Student: The target is a Peptidase A2 domain-containing protein from the Microgenomates group: MIYLSGNHPFLRLKINLPKDRWKTIECLIDTGFSGGVSLPQKFRKYFFEDKFVETRFALADGSEIITDATYTKVEYNRKLKDVTIVFIGNSGCLVGVEFLNHMKFCFDFEERKVSLE
The starting antibody Fv, numbered sequentially along each chain, is: VH: DVQLQESGPSLVKPSQTLSLTCSVTGDSNRNGYWSWIRKFPGNRLEYMGYVSSLEYTEYNPSLKSRISITRDTSKNQYYLDLNSVTTEDTATYYCANLRRGYWGQGTLVTVSA VL: DIVLTQSPATLSVTPGNSVSLSCRASQSISEVLHWYQQKSHESPRLLIKYVDARASGIPSRFRGRGRGTRFRLSINSVETEDFGMYFCQQSSKQPWTFGGGTKLEIK

Backbone model:
């Protein structure tokens, strides 16, 4: 499910956790985020630390950070995608360009409509 | 069975550089933040800094002018250099990967004339 | 720097009784708080990660809780092997910091 909250597009999707558990997350669609999904740091407790790989990640100000990433599946609209998960931030979830790849994302500012196909 | 082992001198004179080596065995992926932590007399722990698997570093600001953490990937080793030591640097030094839960045994370094 | 204040500094307990150790952060750390045990002549051992998740091999008598700036480690029915130092540690913001520790001692 895709929706607006204020002037921002949000996406409700399910993320696969270890032991084949699924959790619904509500993510801001952020085309400035180059990754797949960003979760709050506290969500790291659900994942295995030995599966994390270090990755280089560019920020909007042009600076670069090194952060840990892992991988899992997300479900949107009954379709599964493999995504890179990073744990940047303390409260919110993001979806980025990696997730949106091969999809049509439209935000009509005049009609105030969003769609993702 | 990842193992970390500190090595280096147990006695260093004031104004000299303290240099320690951490040897890592049993870890083929080498991921994460390879850190140095020290424990002072009186049981206070201080996080000193890390070197990452991609050779990025971040140091505790209290040490930033004196500390260097480096690595040698071919030897599975990483190193601590602490310049201009004083008696206040007397501590047990640990190498560790905190997120993965690995700690060395610790090595006591005394700074004394 | 984020200061972690642990209390009490020393806690004397008879084996079999339960205890609770406190850790207070100088600002919110978004539940990125961990607990370590250090016995005499040993390296620190990770007990609890992210407030409430026990590390592998840690007995269920160890439980963590808390949110915001206030966190606690509980040990239900203390055993003789539990005596030693306990530290909280935050990794929400660099530099990562440790609390001053609580010494758990017999009686």
């Amino acid at each position: 499910m895709i929706y607006l909250s204020g002037n921002h597009p949000f996406l409700r999707l399910k993320i696969n956790l270890p032991k084949d558990r699924w959790k619904t997350i509500e993510c801001l669609i952020d085309t400035g985020f180059s990754g797949g999904v960003s979760l709050p740091q506290k969500f790291r407790k659900y994942f295995f630390e030995d599966k994390f790989v270090e990755t280089r990640f560019a920020l909007a100000d042009g600076s670069e950070i090194i952060t840990d990433a892992t991988y899992t599946k997300v479900e949107y609209n009954r379709k599964l995608k493999d995504v890179t998960i990073v744990f940047i931030g303390n409260s919110g979830c993001l979806v980025g360009v990696e997730f949106l790849n091969h999809m049509k994302f439209c935000f009509d500012f005049e009609e105030r409509k969003v769609s993702l196909e | 069975d990842v193992q970390l082992q500190e090595s280096g001198p147990s006695l260093v004179k004031p104004s000299q550089t303290l240099s320690l080596t951490c040897s890592v065995t049993g870890d083929s992926n080498r991921n994460g933040y390879w850190s140095w932590i020290r424990k002072f007399p009186g049981n206070r722990l201080e996080y000193m800094g890390y070197v990452s698997s991609l050779e990025y570093t971040e140091y505790n600001p209290s040490l930033k002018s004196r500390i260097s953490i480096t690595r040698d990937t071919s030897k599975n080793q990483y190193y601590l250099d602490l310049n201009s030591v004083t008696t206040e640097d007397t501590a047990t030094y640990y190498c560790a990967n905190l997120r993965r839960g690995y700690w060395g045994q610790g090595t006591l370094v005394t700074v004394s004339a | 720097d984020i200061v972690l204040t642990q209390s009490p500094a020393t806690l004397s307990v008879t084996p079999g009784n339960s205890v609770s150790l406190s850790c207070r952060a100088s600002q919110s750390i978004s539940e990125v708080l961990h607990w370590y045990q250090q016995k005499s002549h040993e390296s620190p051992r990770l007990l609890i990660k992210y407030v409430d998740a026990r590390a592998s091999g840690i007995p269920s008598r160890f439980r963590g809780r808390g949110r915001g700036t206030r966190f606690r480690l509980s040990i239900n029915s203390v055993e003789t092997e539990d005596f030693g130092m306990y530290f909280c540690q935050q990794s929400s913001k660099q530099p990562w910091t440790f609390g001053g520790g609580t010494k758990l001692e017999i009686k």

Tutor: All structures and effects here are computed predictions, with no binding measurements behind them.

Student: What happens with VH Tyr56Lys and VL Ala55Val?

Tutor: The pair is predicted to destabilize the complex greatly. VH Tyr56 hydrogen-bonds to target Arg56 and rests against target Ile66, while VL Ala55 has no steady contact. The candidate cannot be placed reliably on the target, so its new contacts are unknown and neither mutation can be singled out.

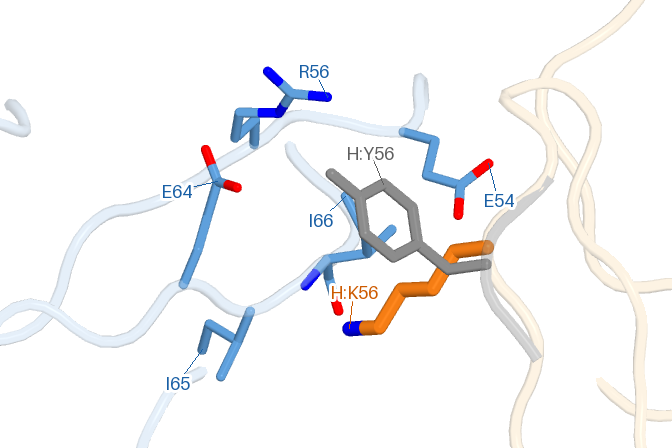
VH Tyr56Lys overlaid on the starting pose, with the old side chain gray, the new one orange, and target Glu54, Arg56 and Ile66 blue. Each close-up shows one of several predicted models, with close polar atoms joined by dashes; the description keeps to bonds found in a majority of the models.

Student: What about VH Ser52Lys with VL Val32Ser?

Tutor: That is a large predicted loss. In the starting design, VH Ser52 hydrogen-bonds to target Glu54 and VL Val32 lies against target Gln41. Lysine could in principle pair with glutamate, but no dependable binding arrangement emerges. The starting design remains the current lead.

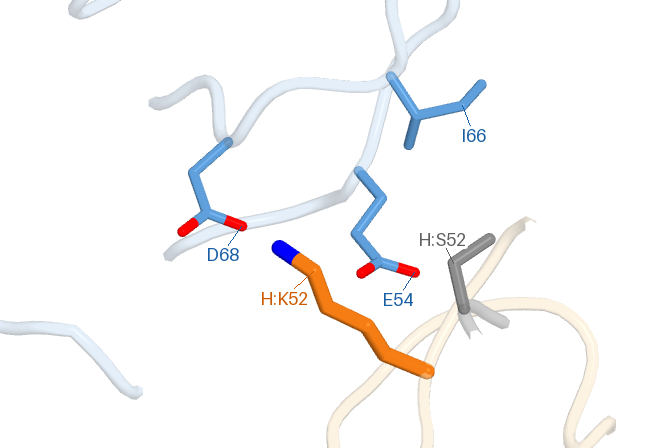
VH Ser52Lys near target Glu54, Ile66 and Asp68.

Student: And VL Ser30Asp with VL Ser92Phe?

Tutor: The predicted effect is positive, making this the current lead. VL Ser30 lies against target Asn90, whereas the aspartate forms a salt bridge with target Lys42. VL Ser92 only grazes target Gln41 and Asn90; phenylalanine packs against that asparagine and hydrogen-bonds to the glutamine through its backbone. Both charge pairing and fuller packing plausibly contribute.

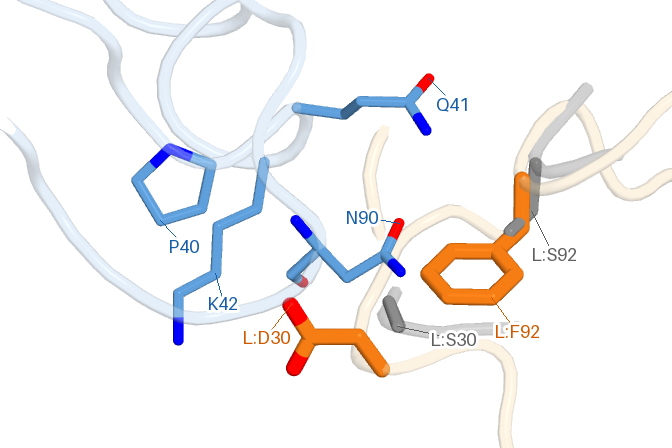
VL Ser30Asp and Ser92Phe beside target Gln41, Lys42 and Asn90.

Student: How do VH Gly32Asp, VH Leu54Met and VL Phe92Trp fare?

Tutor: They bring a predicted loss. VH Leu54 makes a backbone hydrogen bond to target Glu54 and packs against target Glu54, Thr55 and Ile66; methionine keeps only the threonine contact. VH Asp32 has no steady partner, where glycine brushes target Glu54. VL Trp92 still meets target Asn90 but lacks the bond to target Gln41.

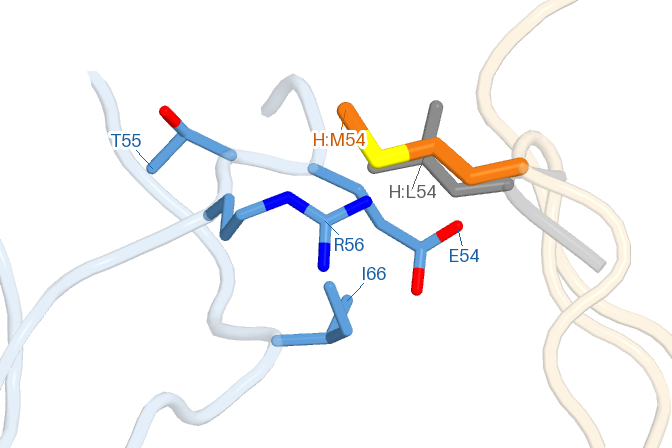
VH Leu54Met with target Glu54, Thr55, Arg56 and Ile66.

Student: What comes of VH Gly32Tyr, VH Ser52Tyr and VL Asp52Trp?

Tutor: The predicted effect is strongly negative, with no trustworthy placement. Three large rings replace small residues, including VH Ser52, which bonds to target Glu54, and VL Asp52, which forms a salt bridge with target Lys45. Crowding and the missing charge are both possible causes.

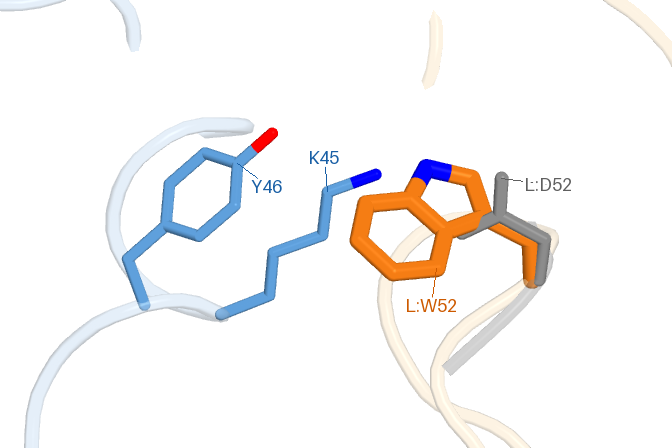
VL Asp52Trp overlaid on the earlier pose, near target Lys45 and Tyr46.

Student: Suppose VH Arg30Gly accompanies VL Asp30Ser and Phe92Ser?

Tutor: A large loss is predicted. Restoring the serines removes the salt bridge to target Lys42 and the backbone bond to target Gln41. VH Arg30 only skims target Phe52 and Glu54, and glycine has no steady contact. That points toward the VL mutations, though it doesn't isolate them.

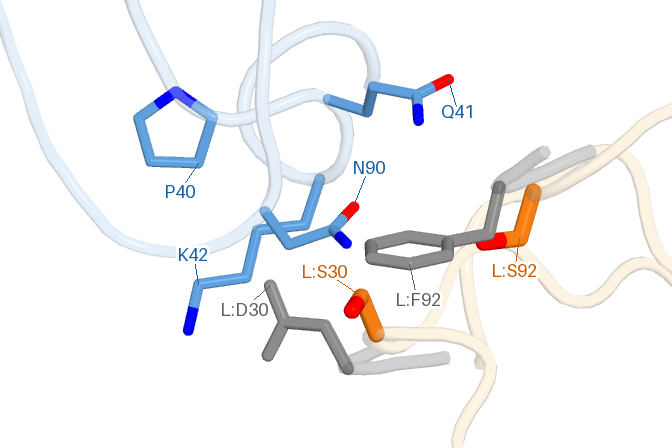
VL Asp30Ser and Phe92Ser near target Gln41, Lys42 and Asn90.

Student: What about VH Asn31His with VL Phe92Leu?

Tutor: The predicted effect is about neutral, so the current lead stays. VH Asn31 lightly touches target Glu49 and Asp68, while histidine bonds to the backbone of target Phe52 and packs against target Val53. VL Leu92 makes only faint contact with target Gln41 and Asn90, so the two mutations may offset each other.

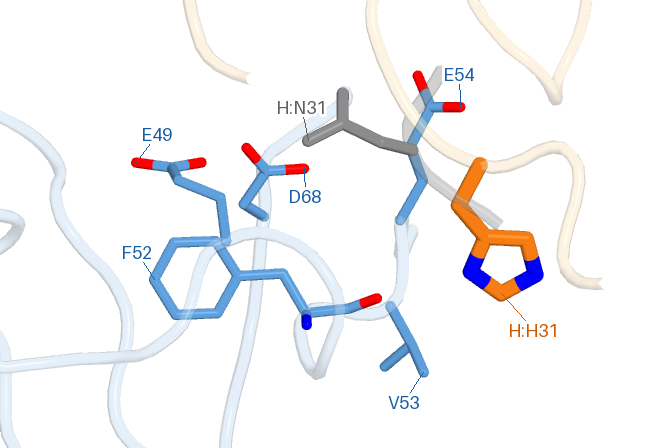
VH Asn31His among target Glu49, Phe52, Val53 and Asp68.

Student: And VH Ser53Tyr with VH Arg100Tyr?

Tutor: These are predicted to destabilize the complex severely. VH Ser53 holds target Glu54 through both backbone and side-chain hydrogen bonds, and VH Arg100 sits loosely by target Glu49 and Asp50. Tyrosines may suit neither the close bonding nor the acidic patch, but the candidate's placement is too uncertain to tell.

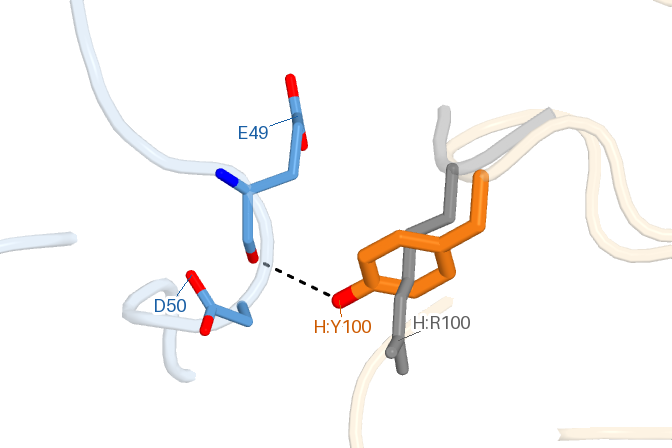
VH Arg100Tyr beside target Glu49 and Asp50.

Student: What do VH Leu54Ile and VL Tyr50Phe do?

Tutor: Their predicted effect is negative. VH Ile54 loses leucine's packing and its backbone bond to target Glu54, perhaps because it branches closer to the backbone. VL Phe50 still lies against target Lys42, Arg44 and Lys45, but without the hydroxyl it cannot hydrogen-bond to that arginine. The VL Asp30 salt bridge also disappears, so even conservative mutations can disturb other positions.

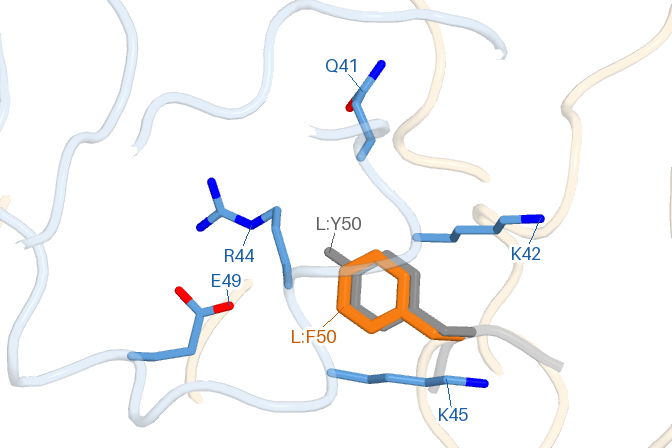
VL Tyr50Phe with target Lys42, Arg44 and Lys45.

Student: How about VH Gly32Met, VH Tyr33Asn and VL Phe92Asn?

Tutor: This candidate is a predicted loss. VH Asn33 trades a faint contact with target Ile66 for a hydrogen bond to target Glu54, but VH Met32 finds no steady partner. VL Asn92 gives up phenylalanine's hold on target Gln41 and Asn90, which may outweigh the new contacts.

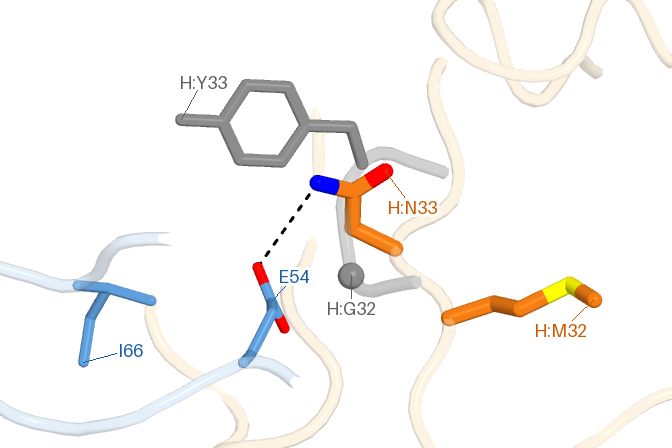
VH Tyr33Asn and Gly32Met near target Glu54 and Ile66.

Student: What about VH Ser53His with VH Leu54Met?

Tutor: They are predicted to destabilize the complex. Histidine loses both of serine's hydrogen bonds to target Glu54. Methionine keeps leucine's contacts with that glutamate, but not with target Thr55 or Ile66. The original pair seems to fit this target strand more closely.

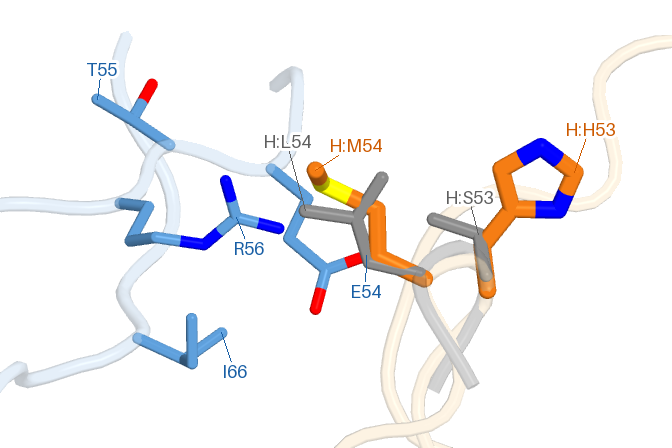
VH Leu54Met and Ser53His alongside target Glu54, Thr55 and Ile66.

Student: And VL Asp30Pro with VL Phe92Ser?

Tutor: The predicted loss is large. Proline cannot replace the salt bridge to target Lys42, and serine only brushes target Gln41, without phenylalanine's bond or packing. Elsewhere, VL Tyr50 loses contact with target Lys42 and VH Leu54 with target Thr55.

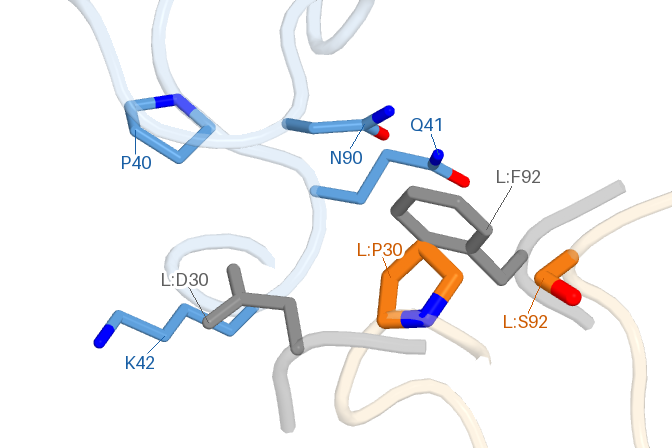
VL Asp30Pro and Phe92Ser beside target Gln41, Lys42 and Asn90.

Student: What happens with VH Tyr56Lys and VL Ser91Asp?

Tutor: This pair is predicted to stabilize the complex, and both mutations join the current lead. Their own contacts don't explain it: VH 56 still rests on target Ile66, and VL 91 still grazes target Gln41. New hydrogen bonds appear elsewhere, from VH Asn29 to the backbone of target Asp50 and from VH Tyr33 to target Asp68. The first candidate also carries VH Tyr56Lys, so a group's outcome is no verdict on each member.

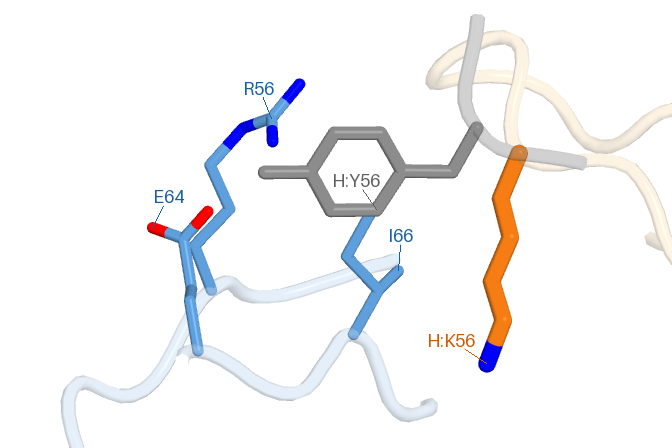
VH Tyr56Lys near target Arg56, Glu64 and Ile66.

Student: How do VH Asn31Ser, Ser52Met and Glu55Gly fare?

Tutor: They give a predicted gain, and this becomes the current lead. VH Ser31 keeps the bond that asparagine by now makes to the backbone of target Phe52, and adds packing against target Val53 and Glu54. VH Met52 exchanges a hydrogen bond for packing across target Glu54, Ile66 and Thr67; a flexible, uncharged chain may fit where lysine or tyrosine might not. VH 55 has no steady contact either way. Nearby, the VH Gly32 backbone gains a bond to target Glu54, while VL Phe92 loses its bond to target Gln41.

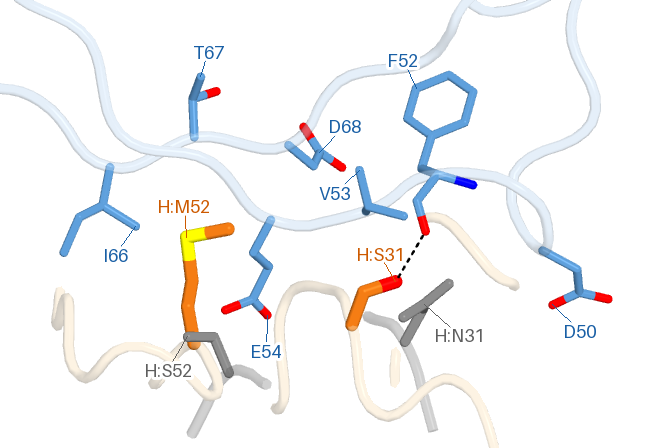
VH Asn31Ser and Ser52Met with target Phe52, Val53, Glu54, Ile66 and Thr67.

Student: What about VH Tyr33Asn with VL Asp30Arg?

Tutor: The predicted effect is sharply negative, leaving no reliable arrangement. VH Tyr33 both bonds to and packs against target Asp68, while VL Asp30 pairs with target Lys42. Arginine would put a positive charge beside that lysine, though losing the tyrosine could matter too.

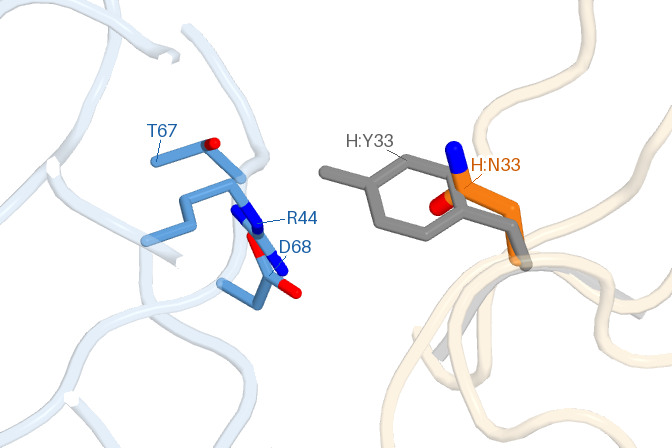
VH Tyr33Asn overlaid on the earlier pose, near target Arg44, Thr67 and Asp68.

Student: And VL Glu31Asp with VL Val32Lys?

Tutor: Those are predicted to destabilize the complex greatly. VL Glu31 forms a salt bridge with target Lys42, and VL Val32 sits against target Gln41. A shorter acid might reach poorly, and lysine might be repelled by this basic helix, but there is no dependable placement to check either idea.

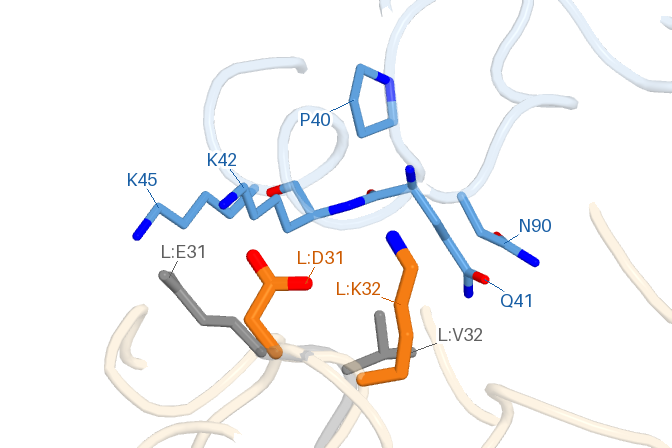
VL Val32Lys and Glu31Asp overlaid on the earlier pose, by target Gln41, Lys42 and Lys45.

Student: What comes of VL Asp91Glu and Phe92Asp?

Tutor: A large predicted loss. In the current lead, VL Asp91 bonds to target Gln41 through both backbone and side chain; the longer glutamate keeps only the backbone bond. VL Asp92 loses even phenylalanine's light touch on that glutamine. Extra negative charge near the basic helix apparently isn't enough without suitable geometry.

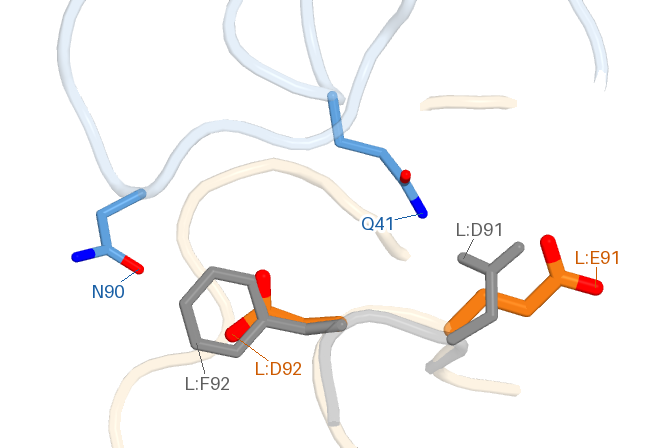
VL Asp91Glu and Phe92Asp near target Gln41 and Asn90.

Student: How about VH Ser53Leu, VH Arg100Pro and VL Glu31Tyr?

Tutor: Their predicted effect is strongly negative. VH Leu53 keeps the backbone bond to target Glu54. VH Pro100 and VL Tyr31 still pack against the target but lose the salt bridges to target Asp50 and Lys42, respectively. The binder shifts, and the VH Asn29 hydrogen bonds and VL Asp30 salt bridge go too. Packing seems a poor substitute for these charge pairs.

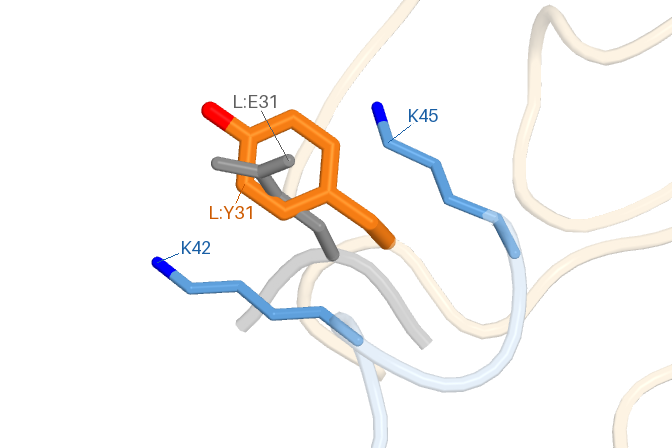
VL Glu31Tyr beside target Lys42 and Lys45.

Student: Which design comes out best overall?

Tutor: The current lead, a large predicted gain over the start. It carries VH Asn31Ser, Ser52Met, Glu55Gly and Tyr56Lys, plus VL Ser30Asp, Ser91Asp and Ser92Phe: VH: DVQLQESGPSLVKPSQTLSLTCSVTGDSNRSGYWSWIRKFPGNRLEYMGYVMSLGKTEYNPSLKSRISITRDTSKNQYYLDLNSVTTEDTATYYCANLRRGYWGQGTLVTVSA VL: DIVLTQSPATLSVTPGNSVSLSCRASQSIDEVLHWYQQKSHESPRLLIKYVDARASGIPSRFRGRGRGTRFRLSINSVETEDFGMYFCQQDFKQPWTFGGGTKLEIK

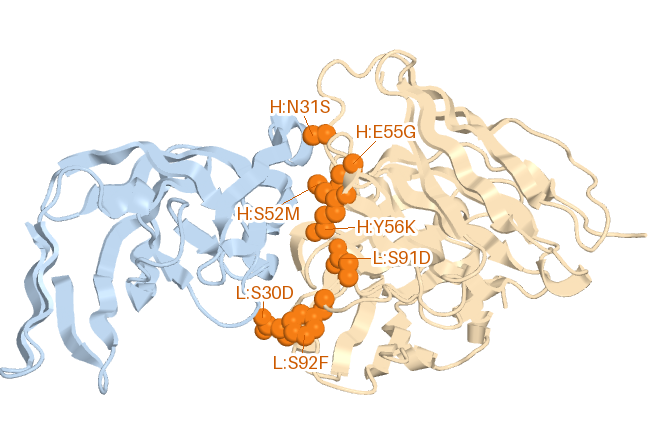
The final complex, with the target pale blue, the binder pale orange, and side chains that differ from the start as orange spheres.

Student: So what does this target want from a binder?

Tutor: Because the mutations come in groups, individual preferences are inferences. At the target's basic helix, the predictions favor acids at VL 30, 31 and 52, pairing with target Lys42 and Lys45. They also favor VL Tyr50 across the helix, VL Val32 and Asp91 at target Gln41, and phenylalanine, or possibly leucine, at VL 92.

Around target Glu54 and Ile66, they favor small residues at VH 31, 32 and 53 for close hydrogen bonding, with VH Met52 and Leu54 supplying packing. VH Tyr33 bonds to target Asp68, while VH Asn29, Arg100 and Tyr102 engage target Asp50.

The predictions disfavor candidates that remove those salt bridges, bring positive charge to VL 30 or 32, enlarge VH 32 or 53, or reshape VH Leu54.